# A nanobody against a Lactobacillus DUF2087 protein

The nanobody covers a mostly helical surface of a DUF2087 domain-containing protein from Lactobacillus, where hydrophobic and polar side chains lie beside an acidic loop. All structures and binding effects described here are computed predictions, not measurements.

Target sequence: MRYIDADGVVKVWPGKAKNRLLILKYLATKFEPTKKYSEQEVNLTLMHFVSDYVTRRRDLIENHFLNRTDDGRIYWLNEANRVKD

Starting nanobody: EVQLVESGGGVVQPGGSLRLSCAASGFTRKNPLMSWVRQAPGKGPEWVSSINTRGGTTLYADSVKGRFTISRDNSKNTLYLQMNSLRPEDTALYYCARDFTPSRLKNYDYSSQGTLVTVSS

Numbering runs sequentially along each chain rather than by an antibody scheme. Initially, binder L33, L59, F100 and P102 cover the patch around target L44, M47 and H48, while binder R54 pairs with target D5 and D7. Each variant changes the binder and is compared with the baseline, the best design so far.

## The helical face

What do L33Y and L59I do together?

Result: The pair is computed to be unfavorable. Binder L33 rests on target M47 and H48, and L59 spans target N43, L44, M47 and Y53. The variant has no reliable pose, which may reflect a poorer fit at either position.

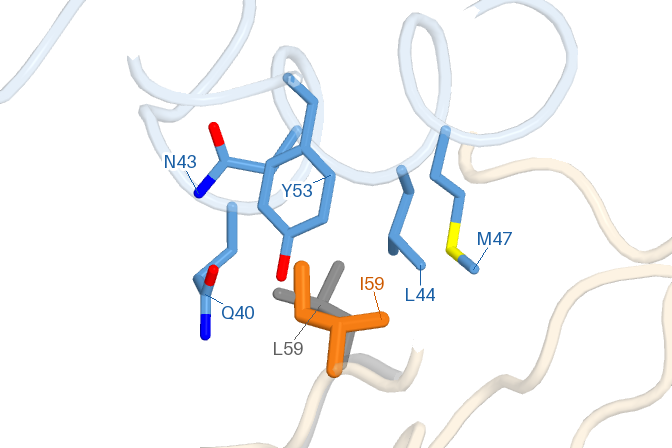
L59I near target L44, M47 and Y53, with the old side chain gray, the new one orange and target residues blue. The close-ups each come from a single predicted structure, whose polar contacts are dashed; the discussion ignores those that don't recur across predictions.

What about rewriting a loop with D99Y, F100S, T101L and P102M?

Result: This is computed to be unfavorable. Binder F100 and P102 originally share target L44, and F100 makes a backbone hydrogen bond to target H48. The new loop's contacts are too uncertain to interpret.

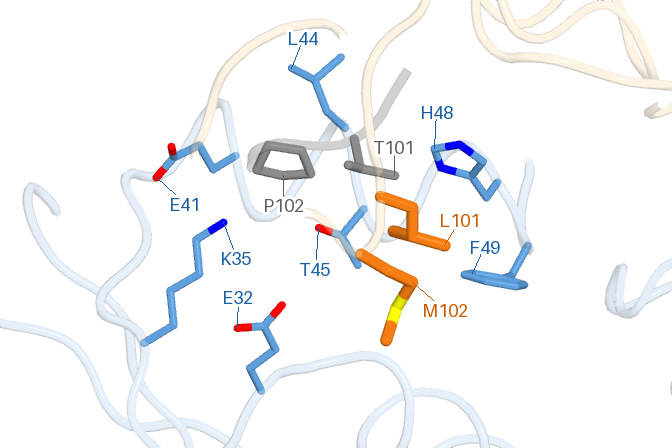
T101L and P102M near target E41, L44 and H48.

How do S50M and G55S fare?

Result: They are computed to be strongly unfavorable. The binder's small S50 sits against target M47, so methionine may crowd it, though there is no dependable pose to confirm this.

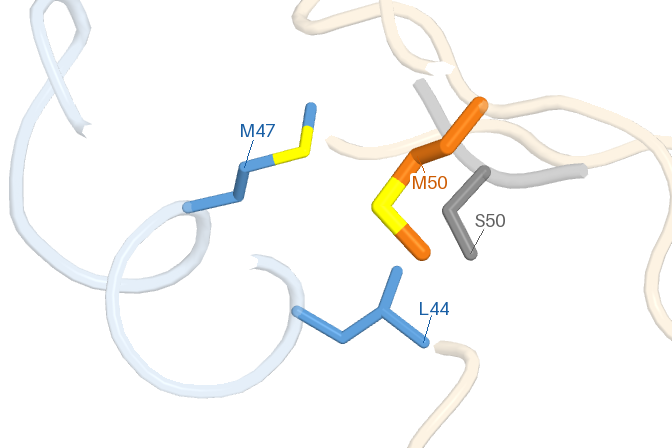
S50M beside target L44 and M47.

What follows from L33I and P102L?

Result: The variant is computed to be unfavorable. Both positions stay hydrophobic, but the binder cannot be placed confidently, leaving their former packing on the helical face in doubt.

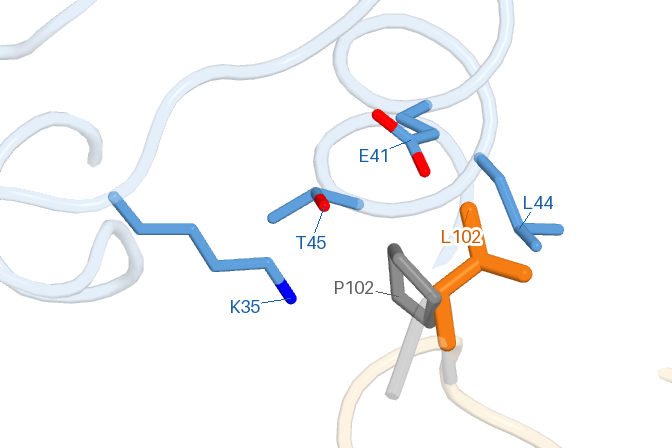
P102L near target E41 and L44.

And if P102L comes with T57A?

Result: This pairing is computed to be favorable and becomes the baseline. Binder L102 keeps proline's partners, target E41 and L44. Position 57 stays on target Y53 and trades target M47 for S51, while binder W47 leaves target L44. The contrast with the previous variant suggests that T57A helps, L33I hurts, or both.

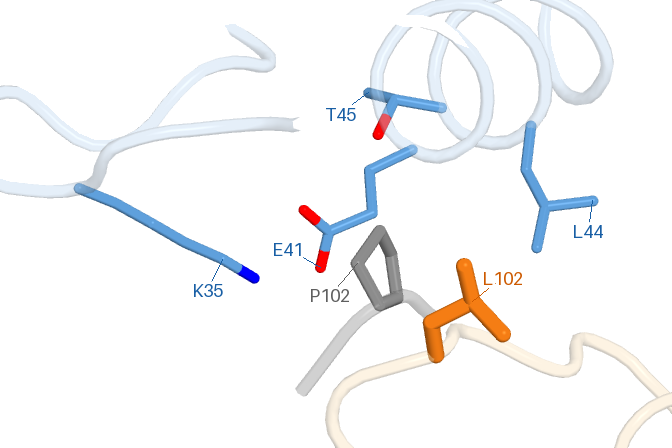
P102L among target K35, E41, L44 and T45.

## The rim around target S51 and Y53

What happens with T53R and G55S?

Result: The changes are computed to be unfavorable. Binder R53 finds no steady partner, and S55 only grazes the target. Binder N31 and R54 gain polar contacts, but the loss of N52's packing on target M47 and F100's bond to target H48 may outweigh them.

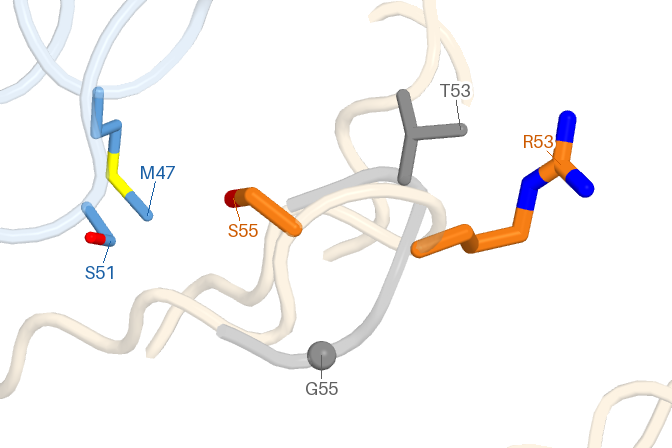
G55S and T53R with target M47 and S51, the old binder overlaid on the new pose.

How does the set R54D, A57N, F100L and K106E compare?

Result: It is computed to be unfavorable. Binder N57 adds a hydrogen bond to the backbone of target S51, while position 100 loses its packing on target L44. Neither charge reversal alters a steady contact, since R54 is already disengaged in this baseline. No single cause stands out.

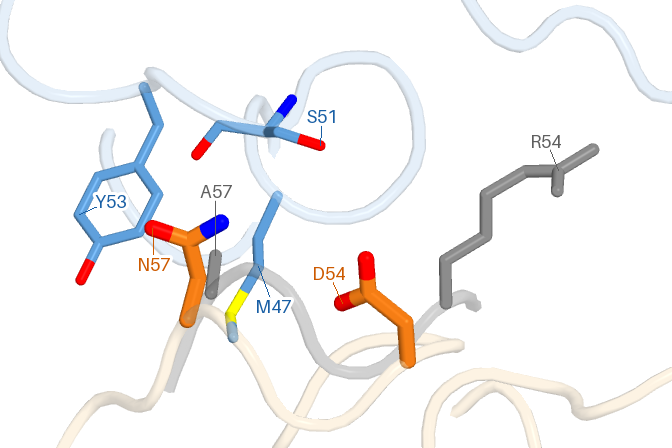
A57N and R54D with target M47, S51 and Y53.

What do K30Y, L33M, A57F and T101Y bring?

Result: Together they are computed to be strongly unfavorable. Three aromatic rings arrive, one where binder A57 lies against target S51 and Y53. Crowding is plausible, but the new arrangement is unresolved.

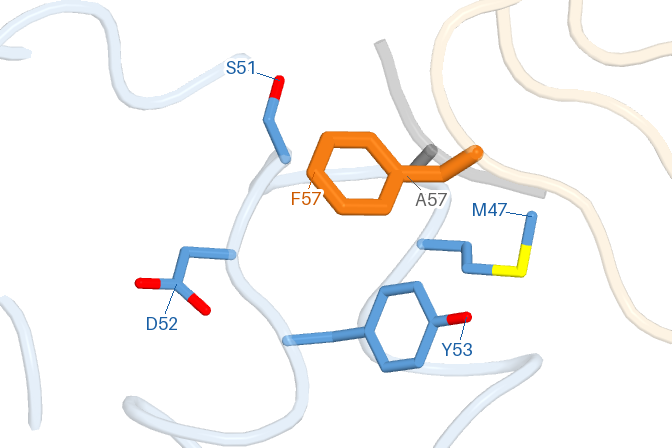
A57F near target M47, S51 and Y53.

What about K30H, L33H, T53Y and L102H?

Result: This set is also computed to be strongly unfavorable, with no trustworthy pose. Two leucines that cover target L44, M47 and H48 become more polar histidines, which may suit that patch poorly.

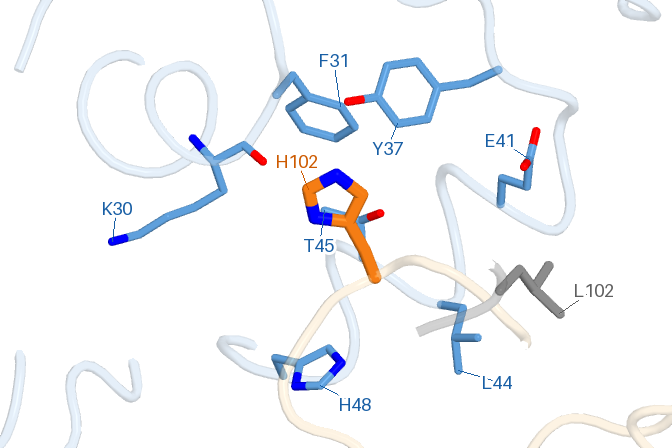
L102H near target E41 and L44, with the variant overlaid on the earlier design's pose.

How do G56Y and T58G play out?

Result: They are computed to be unfavorable. Binder Y56 gains packing on target S51, and position 58 keeps its backbone bond to target Y53. These contacts do not explain the decline, though glycine's flexibility at 58 might.

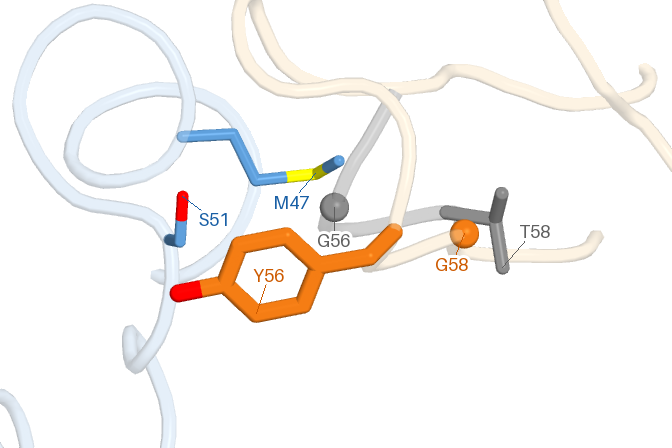
T58G and G56Y with target M47 and S51.

## The acidic loop and its surroundings

What if T53R is combined with R54D?

Result: The combination is computed to be favorable, and both changes join the baseline. Where threonine only brushes target V9, binder R53 lies against it and forms salt bridges with target D5 and D7. Binder D54 merely skims target S51. Each change appears earlier in an unfavorable variant, so context seems to matter: removing the neighboring positive charge may help R53 settle.

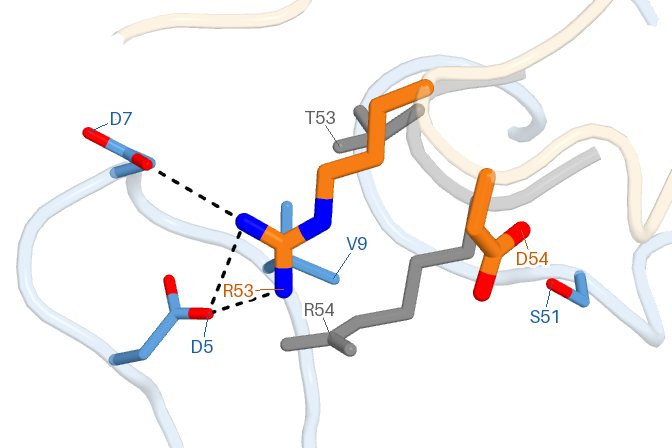
T53R and R54D with target D5, D7, V9 and S51.

What is the effect of R53N and T58V?

Result: It is computed to be roughly neutral, and the baseline stays. Position 58 keeps its backbone bond, but binder N53 gives up both salt bridges. Either those bridges are dispensable or valine compensates.

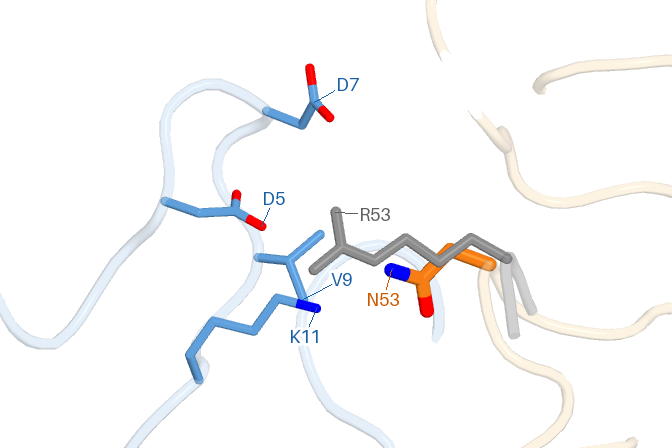
R53N near target D5, D7, V9 and K11.

And R53I with A57N?

Result: This pair is computed to be strongly unfavorable. Binder I53 loses hold of the acidic loop, while N57 again bonds to the backbone of target S51. Given the previous variant, lost salt bridges seem an incomplete explanation. Isoleucine may suit these polar surroundings poorly, or N57 may carry its own cost.

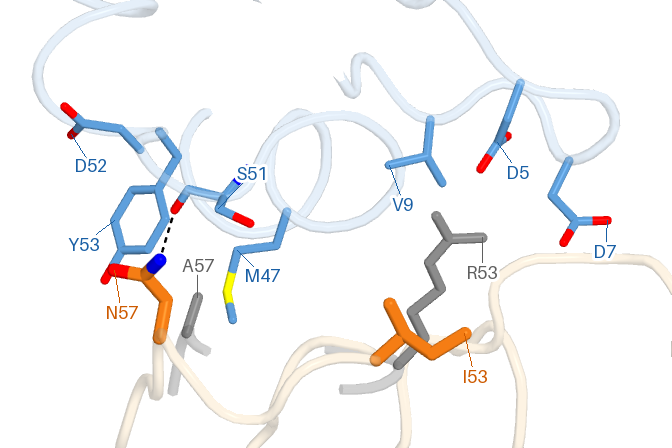
A57N and R53I with target D5, D7, S51 and Y53.

Where do K30G, D54L, L59V and T101R lead?

Result: The variant is computed to be strongly unfavorable. Of the four original residues, only L59 is well packed, reaching from target Q40 to Y53. Valine may be too short, although the uncertain pose and the other changes leave that open.

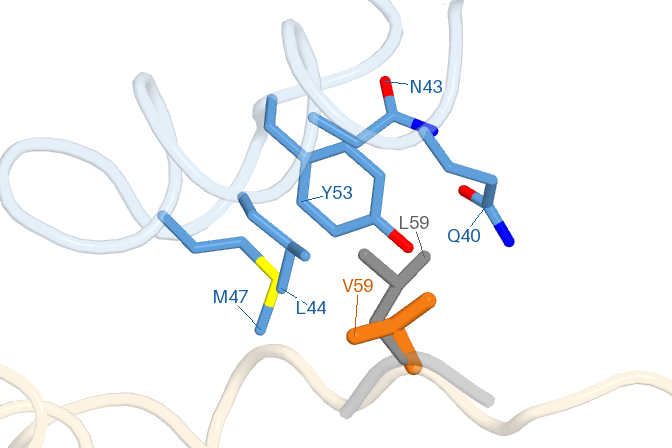
L59V facing target Q40, N43, L44, M47 and Y53.

What comes of R53M, L59P, T101S and L102K?

Result: These are computed to be strongly unfavorable, and no clear pose emerges. They remove the charge facing target D5 and D7 along with two packing leucines. Proline could also distort the strand whose backbone bonds to the target.

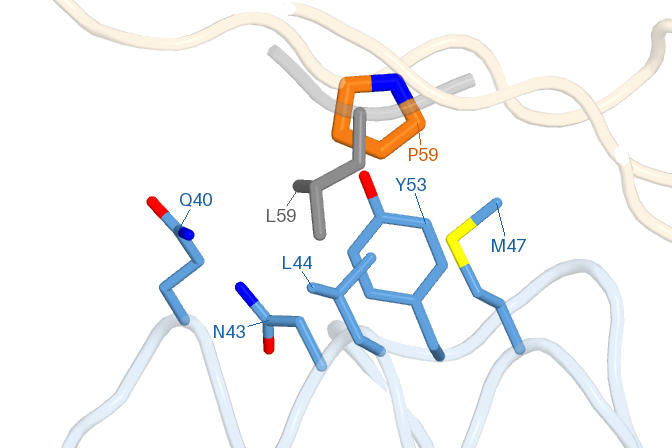
L59P near target L44, M47 and Y53.

How about R29F, N31R, P32H and F100L?

Result: The set is computed to be favorable, and all four changes carry forward. Binder position 31, previously unengaged, now forms a salt bridge with target D7. Binder L100 keeps the backbone bond to target H48 without phenylalanine's packing on target L44, and positions 29 and 32 still lack steady contacts. The added charge pair is a plausible contributor, but no variant isolates it.

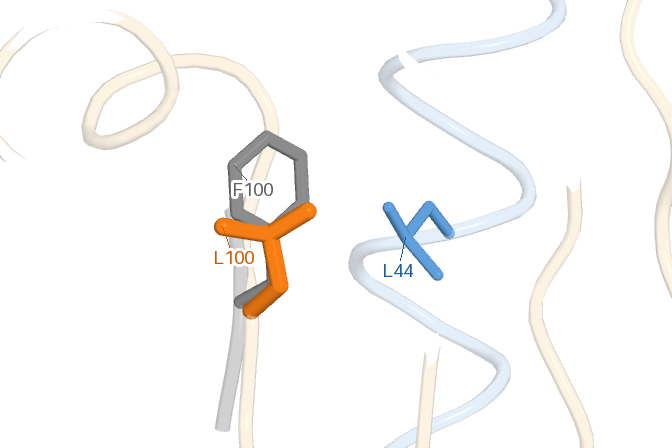
F100L with target L44.

## The patch around target L44 and H48

What do I51T and L102I change?

Result: They are computed to be about neutral, so neither is kept. Binder position 51 still only grazes target M47, and I102 covers target E41 and L44 as leucine does, suggesting some tolerance of shape.

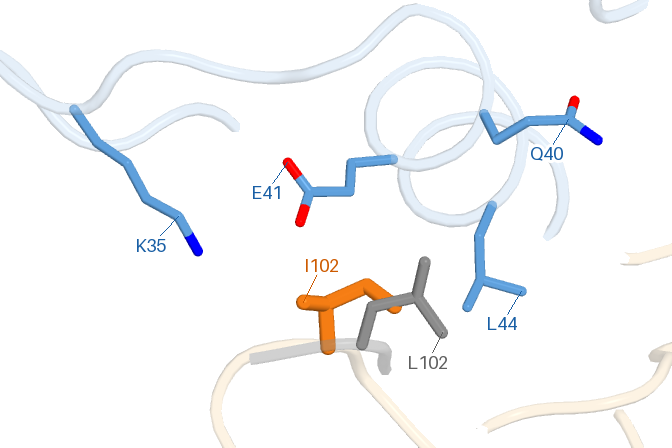
L102I beside target E41 and L44.

What happens with two tyrosines, L33Y and L102Y?

Result: The pair is computed to be strongly unfavorable. Binder Y33 gains hydrogen bonds to the backbone of target M47, H48 and F49, but both positions lose target L44, and binder A57 loses a contact it has by now regained with target M47. The new bonds apparently cannot replace that hydrophobic packing.

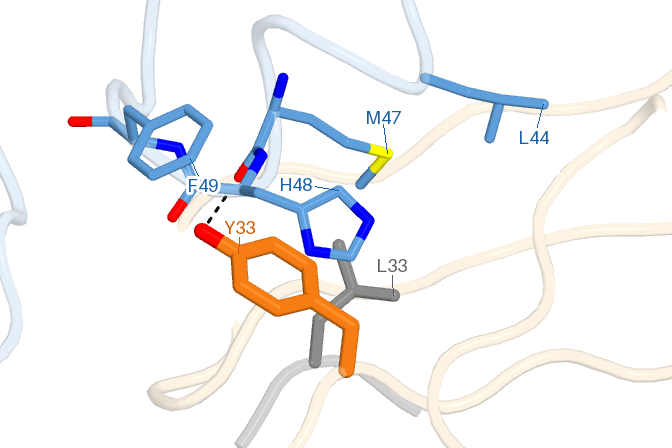
L33Y with target L44, M47, H48 and F49.

How do L33V and L100D compare?

Result: They are computed to be unfavorable. The binder's shorter V33 retains target H48 but loses target L44 and M47, and D100 loses the backbone bond. Binder R53 leaves its salt bridges and, like binder D99, bonds to target H48, a rearrangement that seems not to repay the losses.

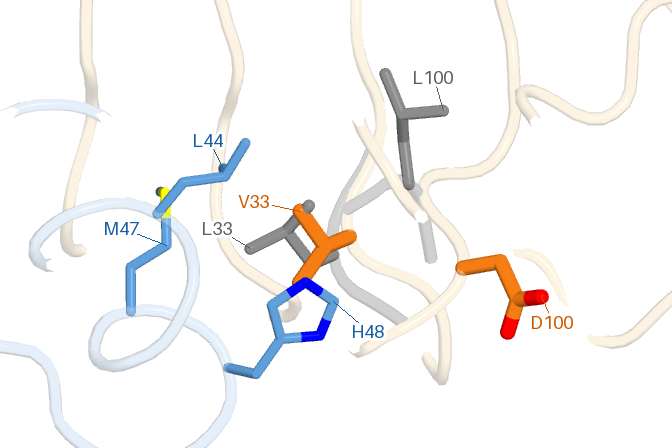
L33V and L100D near target L44, M47 and H48.

## The whole interface

The best design carries R29F, N31R, P32H, T53R, R54D, T57A, F100L and P102L. It is computed to be far more favorable than the start, with a confidently predicted interface.

Final nanobody: EVQLVESGGGVVQPGGSLRLSCAASGFTFKRHLMSWVRQAPGKGPEWVSSINRDGGATLYADSVKGRFTISRDNSKNTLYLQMNSLRPEDTALYYCARDLTLSRLKNYDYSSQGTLVTVSS

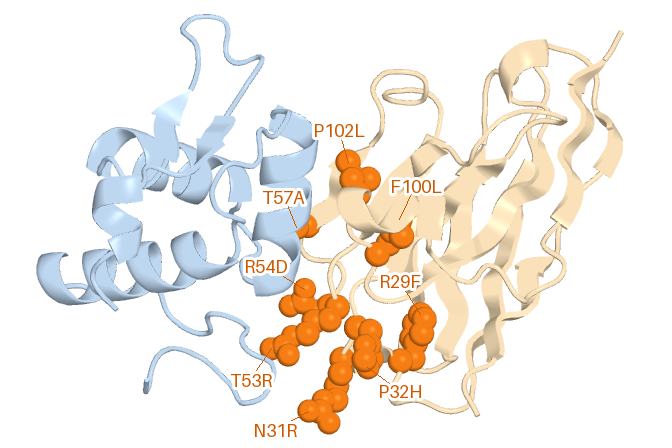
The final complex, with the target pale blue, the binder pale orange and side chains that differ from the start as orange spheres.

The predictions favor aliphatic side chains over the patch around target L44 and M47: leucine at binder positions 33 and 59, and leucine or isoleucine at 102. Around them, they favor a small alanine at 57 and backbone hydrogen bonds from binder 58, 60 and 100 to target Y53, Q40 and H48, respectively. Arginines at binder 31 and 53 complement the acidic loop, although a variant with asparagine at 53 does about as well as its baseline.

Because every variant combines changes, the warnings are tentative. The predictions disfavor designs that add bulk at binder 50 or 57, put aromatic or charged residues at 102, or replace the leucines at 33 and 59, even when new hydrogen bonds appear in exchange.